The target is a lipocalin family protein from Tenacibaculum amylolyticum, possibly a single domain of it.

Target sequence: MMRNIKVVGIILLVQLCFSACSKNLEENEIQDQDPIIGTWHLFSEEGIELTLCEQKGTVTYGEDSIYTLNLYQLVDGECISDGEIDLGTWSNKGNGEYEIKTKVLDIESTSIQKIIFSDDFNSFTAEEENGYTYVVKRK

Starting antibody Fv, numbered sequentially along each chain: VH: QVQLQESGPGLVKPSETLSLTCTVSGGSIISSRFFSTWIRQSPGKGLEWIGHIQSSGRTYYNPSLKSRLTISIDTSKTQFSLKLSSVTAADTAIYYCVRSVFGAPLRIWGQGTMVTVSS VL: DIQMTQSPSSLSASVGDRVTITCQASQDFTSRLNWYQQKPGKAPKLLIYDTNQLLTGVPSRFSGSGSGTDFTFTISSLQPEDIATYFCQHTWKLAVAFGGGTKVEIK

Structure prediction before any mutation:
Amino acid sequence: MMRNIKVVGIILLVQLCFSACSKNLEENEIQDQDPIIGTWHLFSEEGIELTLCEQKGTVTYGEDSIYTLNLYQLVDGECISDGEIDLGTWSNKGNGEYEIKTKVLDIESTSIQKIIFSDDFNSFTAEEENGYTYVVKRK
Amino acid sequence: QVQLQESGPGLVKPSETLSLTCTVSGGSIISSRFFSTWIRQSPGKGLEWIGHIQSSGRTYYNPSLKSRLTISIDTSKTQFSLKLSSVTAADTAIYYCVRSVFGAPLRIWGQGTMVTVSS
Amino acid sequence: DIQMTQSPSSLSASVGDRVTITCQASQDFTSRLNWYQQKPGKAPKLLIYDTNQLLTGVPSRFSGSGSGTDFTFTISSLQPEDIATYFCQHTWKLAVAFGGGTKVEIK
């Protein structure tokens, strides 16, 4: 009985702190929820629509900040995945700019991409610093 | 370590098709970040980019060569190739295959192979 | 089309000298500039990427700088093994362009 009463007291203290933290956490979670999170299939590159097989390719922006790609190619009439690859990390820098950090072949790159979402947030256009553009659609 | 090796005929007759293969060894070629790239070097034009191919099969060609150029990737994904049609003496060069990171730089080079266009 | 003008086309310097090579792009852009070393009879190899980042294992006497249209490659103290031709390289929308090269010799 006394042990249970002390546990209840601790739970009440956590609830009071949680109530204040919950308000702040809810506000922060809403402010921190990024519309880019999720899996997006490839659609077009430099204004030219990709093939149906290429469009099965995806980019994933994980809640864990992992940036993942999965490309497809046509092999003897079959559209086959190259396998899912974690390439690095992503972060939102504000003002429509997203940062991608990768390490590939001893090249430590940071890429800034300017991203413009569609009105319904089901597609976006990205422009890389080198002028390369692509469009993806929410999978 | 990843290594690239060019192979193909060292002599090609004018008007015929130059055909080269690059064999990739010592690592995976499956990655959306890896571009398989052809570069050539001649005394008249120095280093010249020919084109890229992605593991998806998507190609990016130098506009000056595009009408004569085909780059392809092997179904095993350990080889990629170059075909350049209707060659002239201006196509005489050392040809390099290169593994590049998406959007450059040109990270890992083959040793190069000399191709001479001569009758 | 973006063109790269690399200067000088050749130079001779003594061991220990500071060597400077420049590349100028035909227009201002945010694309990255890379530098390569090519020794006689060998393929080029990457030394510096993204204007000023030394590739792992490249000696610290090599450096790069620049922005906009003007870029510089420096060897702070020339060594005998640095005899080579050096190239700058730029990209725009995945297209690749090279400078004309600079042949560096020891005198």

All structures and binding effects described here are computed predictions rather than measurements.

Against the starting design, which serves as the first parent sequence, heavy-chain Ser32→Leu is predicted to leave a much poorer binder. This CDR-H1 serine only grazes target Leu71. Leucine could in principle enlarge that hydrophobic contact, but the variant cannot be placed reliably on the target, so the cause is unclear. The change is dropped.

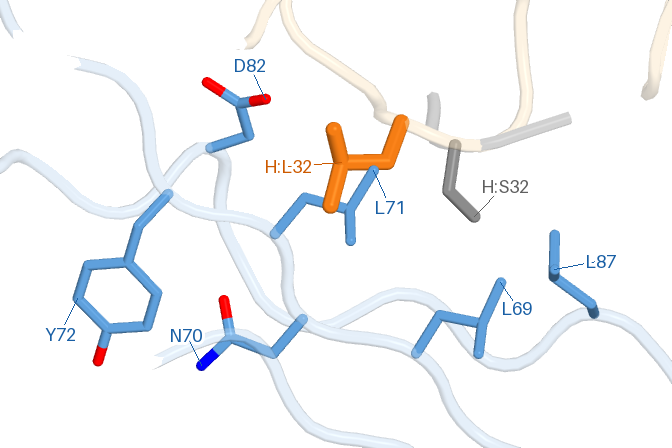
Heavy-chain Ser32→Leu is overlaid on the parent pose near target Leu71 and Asp82, with the old side chain gray, the new one orange and target residues blue. The close-ups each come from a single predicted structure, whose polar contacts are dashed; only those that persist from model to model count as bonds in the text.

Should heavy-chain Pro105→Lys + light-chain Tyr49→His be introduced, recognition of the target is expected to deteriorate sharply. The CDR-H3 proline and the framework tyrosine both rest against target Ile107, and the tyrosine also hydrogen-bonds to the backbone of target Glu108. The variant has no dependable pose. A charged lysine and a smaller, more polar ring may cover the isoleucine poorly, although their effects cannot be separated. Neither is kept.

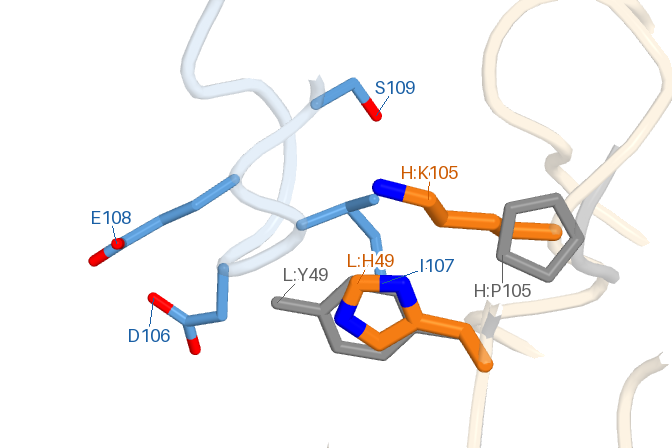
Heavy-chain Pro105→Lys + light-chain Tyr49→His are overlaid on the parent pose beside target Ile107 and Glu108.

Binding by the heavy-chain Ser32→Ile + Arg58→Lys variant is predicted to fall far below that of the parent sequence. Arg58, in CDR-H2, forms salt bridges with target Glu45 and Glu54, while Ser32 lies at the edge of target Leu71. No reliable complex emerges to show whether the branched isoleucine or the shorter lysine is responsible, and both are discarded.

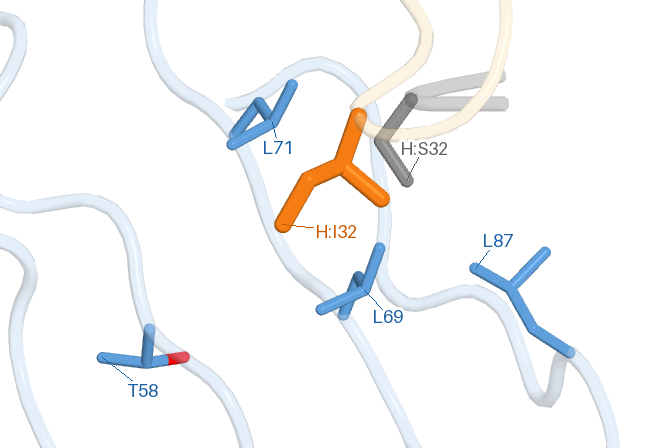
Heavy-chain Ser32→Ile is overlaid on the parent pose near target Leu69, Leu71 and Leu87.

For the heavy-chain Ser31→Phe + Ser32→Leu variant, the computed affinity declines. Ser31 has no persistent contact, whereas Phe31 lies against target Asp82. Leu32 meets target Leu71 and Gln73, and its backbone hydrogen-bonds to Asp82. The pose shifts, however, and heavy-chain Tyr60 no longer packs against target Glu45. The loss is milder than with Leu32 alone, but the new contacts apparently do not offset the rearrangement. The parent sequence stands.

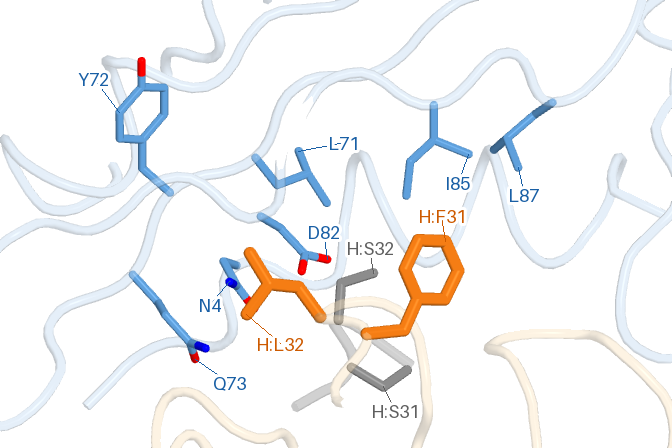
Heavy-chain Ser31→Phe + Ser32→Leu are shown with target Leu71, Gln73 and Asp82.

Against the parent sequence, heavy-chain Arg58→Lys alone is predicted to yield a far weaker binder. The arginine bridges target Glu45 and Glu54, and the lysine variant has no trustworthy pose. Lysine keeps the charge but lacks the broad guanidinium group that probably lets arginine engage both carboxylates. This rejected change is enough to account for the earlier paired result, leaving the effect of Ile32 unknown.

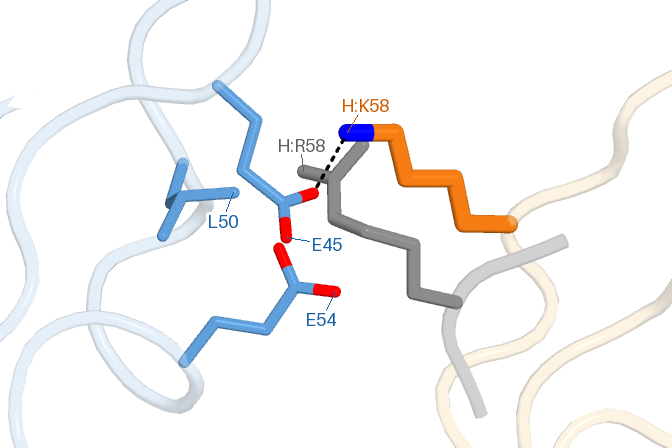
Heavy-chain Arg58→Lys is shown with target Glu45, Leu50 and Glu54.

Should light-chain Thr30→Ser be made, recognition is expected to continue essentially unaltered. The CDR-L1 threonine brushes target Glu129, and serine sits somewhat more closely against it. Both are small hydroxyl-bearing residues, and the methyl group seems to matter little here. Threonine is retained.

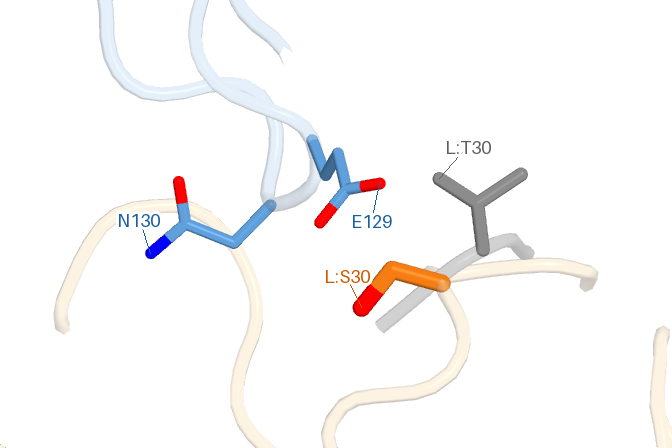
Light-chain Thr30→Ser is shown with target Glu129 and Asn130.

Binding by the heavy-chain Gly103→Leu + Arg107→Leu variant is predicted to surpass that of the parent sequence. In CDR-H3, Gly103 makes no lasting contact, while Leu103 packs against target Glu128. Leu107 preserves the arginine's packing on target Leu105 and Ile107 but gives up its salt bridge to Asp106 and its hydrogen bond to the Leu105 backbone. The pose also shifts. Added nonpolar contact may outweigh the lost polar bonds, though neither change can be credited alone. This variant becomes the parent sequence.

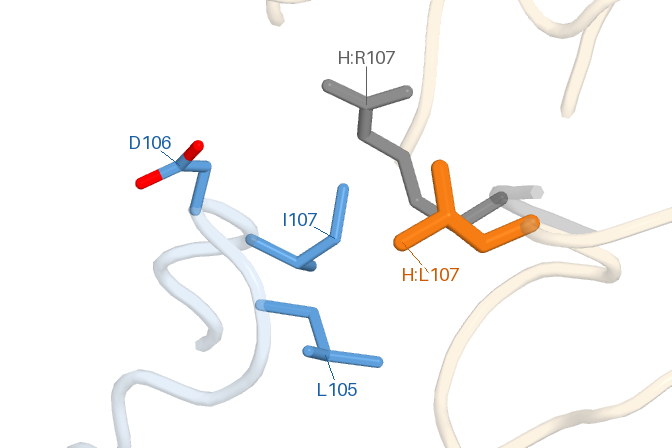
Heavy-chain Arg107→Leu is shown with target Leu105, Asp106 and Ile107.

For the light-chain Lys93→Tyr variant, the modelled affinity drops steeply. This CDR-L3 lysine forms a salt bridge with target Glu46 and hydrogen-bonds to the backbone of target Asn130 and Gly131. The variant yields no credible placement. Tyrosine cannot supply the charge, and its ring may crowd the close backbone pairing, so lysine stays.

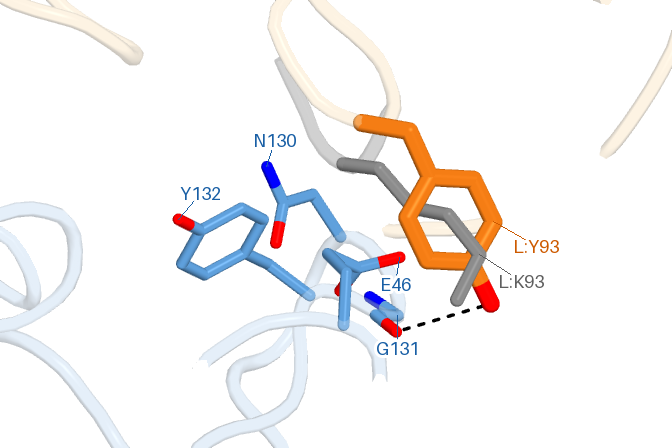
Light-chain Lys93→Tyr is shown with target Glu46, Asn130 and Gly131.

Against the parent sequence, light-chain Arg32→Phe is predicted to give a poorer binder. The CDR-L1 arginine hydrogen-bonds to the backbone of target Thr110, whereas phenylalanine, which has no side-chain donor, only skims Thr110 and Glu129. In the shifted pose, heavy-chain Arg33 and Phe102 reach target Ile85 and Leu69, respectively, but heavy-chain Leu103 leaves target Glu128. The gains appear not to cover the losses, and the change is rejected.

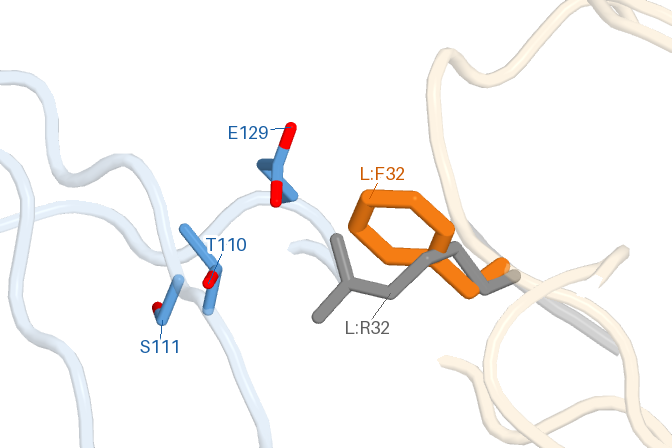
Light-chain Arg32→Phe is shown with target Thr110, Ser111 and Glu129.

Should light-chain Trp92→Gln be made, recognition is expected to deteriorate markedly. The CDR-L3 tryptophan lies against target Asn130 and Gly131, while glutamine holds no stable contact. The pose moves, bringing heavy-chain Arg33 onto target Ile85 and costing light-chain Lys93 its hydrogen bond to Gly131. The flat indole probably both covers this loop and steadies the neighboring lysine. Tryptophan is kept.

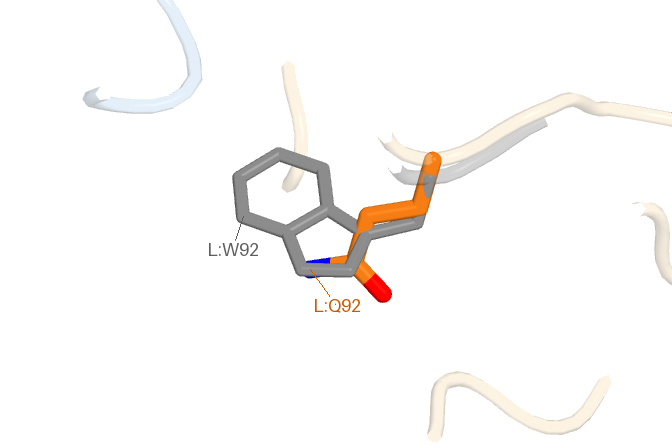
Light-chain Trp92→Gln is shown with the parent overlaid on the variant's pose and no target residue close enough to be drawn.

Binding by the light-chain Tyr49→Trp variant is predicted to trail far behind that of the parent sequence. Tyr49 packs against target Ile107 and Glu108 and hydrogen-bonds to the Glu108 backbone. With tryptophan, the pose is unresolved. Like the histidine in the earlier pair, it is aromatic but lacks the hydroxyl, which suggests that tyrosine's particular shape and bonding matter. The change is not adopted.

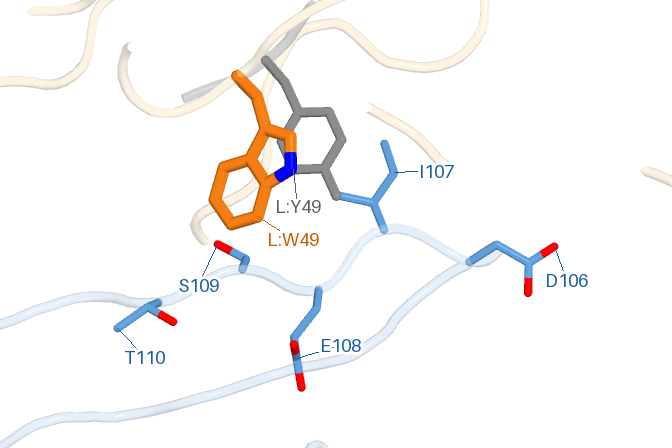
Light-chain Tyr49→Trp is shown with target Ile107 and Glu108.

For the heavy-chain Ser32→Gln variant, the computed affinity improves. In the current parent, Ser32 already packs against target Leu71 and makes a backbone hydrogen bond to target Asp82. Glutamine does the same, so the contacts do not explain the gain. A longer side chain with a polar tip may simply suit this partly acidic surface. The variant becomes the parent sequence.

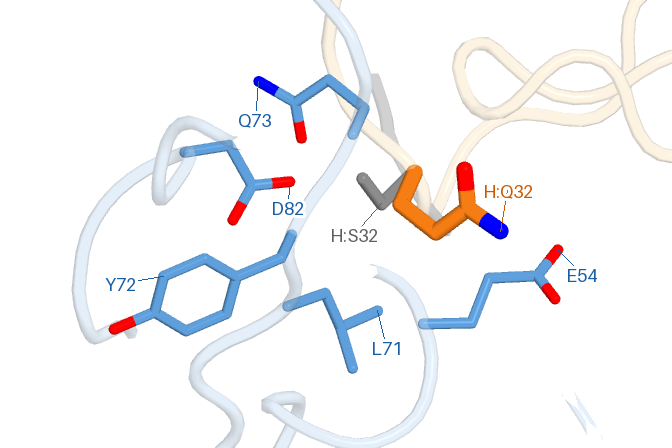
Heavy-chain Ser32→Gln is shown with target Glu54, Leu71, Gln73 and Asp82.

Against this parent sequence, heavy-chain Gln32→Leu is predicted to leave a much weaker binder. Leucine abandons target Leu71 and Asp82 and lies against target Glu54 instead. Heavy-chain Ile30 picks up target Gln73, but heavy-chain Ser55, Ser56 and Tyr60 lose their packing on target Gln73, Glu54 and Glu45, respectively. As in the Phe31 + Leu32 variant, a nonpolar residue here seems to unsettle CDR-H2. Glutamine remains.

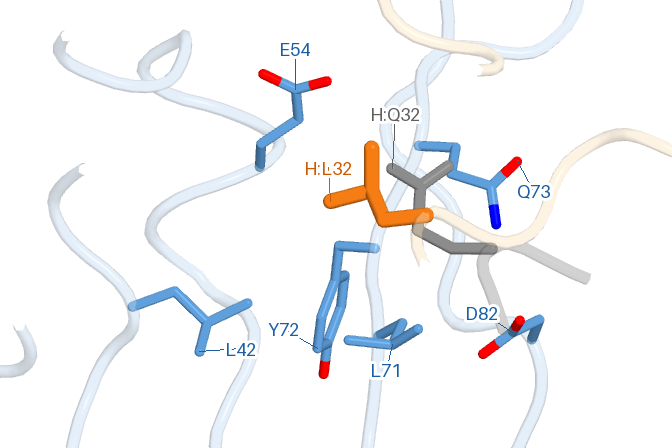
Heavy-chain Gln32→Leu is shown with target Glu54, Leu71 and Asp82.

Should heavy-chain Arg58→Leu be made, recognition is expected to worsen greatly. Arg58 bridges target Glu45 and Glu54 and also lies against target Leu50. Leucine might offer such packing but cannot pair with the carboxylates, and no reliable pose results. Together with the lysine result, this suggests a need for both the charge and the geometry of arginine, which is retained.

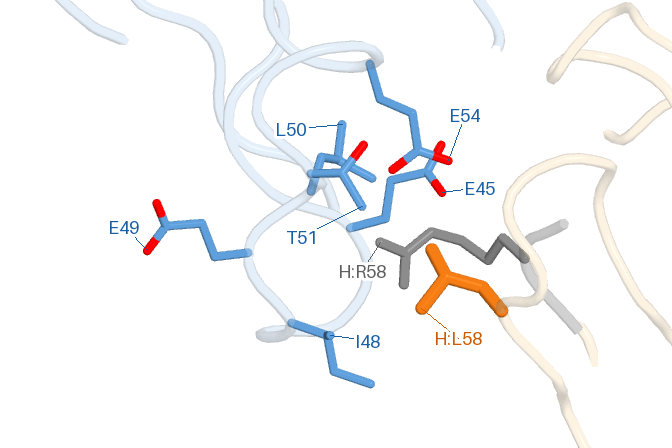
Heavy-chain Arg58→Leu is shown with target Glu45, Leu50 and Glu54.

The best design carries heavy-chain Ser32→Gln + Gly103→Leu + Arg107→Leu and an unchanged light chain. It is predicted to bind far better than the starting design, with moderate confidence in the modelled interface.

Final sequence: VH: QVQLQESGPGLVKPSETLSLTCTVSGGSIISQRFFSTWIRQSPGKGLEWIGHIQSSGRTYYNPSLKSRLTISIDTSKTQFSLKLSSVTAADTAIYYCVRSVFLAPLLIWGQGTMVTVSS VL: DIQMTQSPSSLSASVGDRVTITCQASQDFTSRLNWYQQKPGKAPKLLIYDTNQLLTGVPSRFSGSGSGTDFTFTISSLQPEDIATYFCQHTWKLAVAFGGGTKVEIK

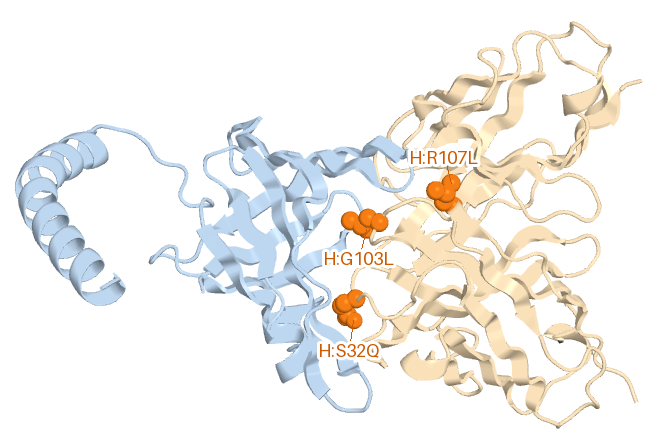
The final complex is shown with the target pale blue, the binder pale orange and the side chains that differ from the start as orange spheres.

The predictions favor a binder that meets this target's acidic residues with specific polar partners. These are heavy-chain Arg58 at target Glu45 and Glu54, supported by heavy-chain Ser56 and Tyr60, and light-chain Lys93 at target Glu46. Heavy-chain Ser31, Gln32 and Arg33 engage target Asp82, and glutamine is the best residue tried at heavy-chain position 32.

Around target Leu105 and Ile107, the favored surface is largely nonpolar, formed by heavy-chain Pro105 and Leu107 and light-chain Tyr49, which also bonds to the target backbone. The benefit of heavy-chain Leu107 is seen only together with Leu103, which meets target Glu128. At target Asn130 and Gly131, the broad ring of light-chain Trp92 is preferred.

The models argue against leucine at heavy-chain position 32, phenylalanine at light-chain position 32, and the replacements tried for heavy-chain Arg58 and light-chain Tyr49, Trp92 and Lys93, even those that preserve charge or aromatic character.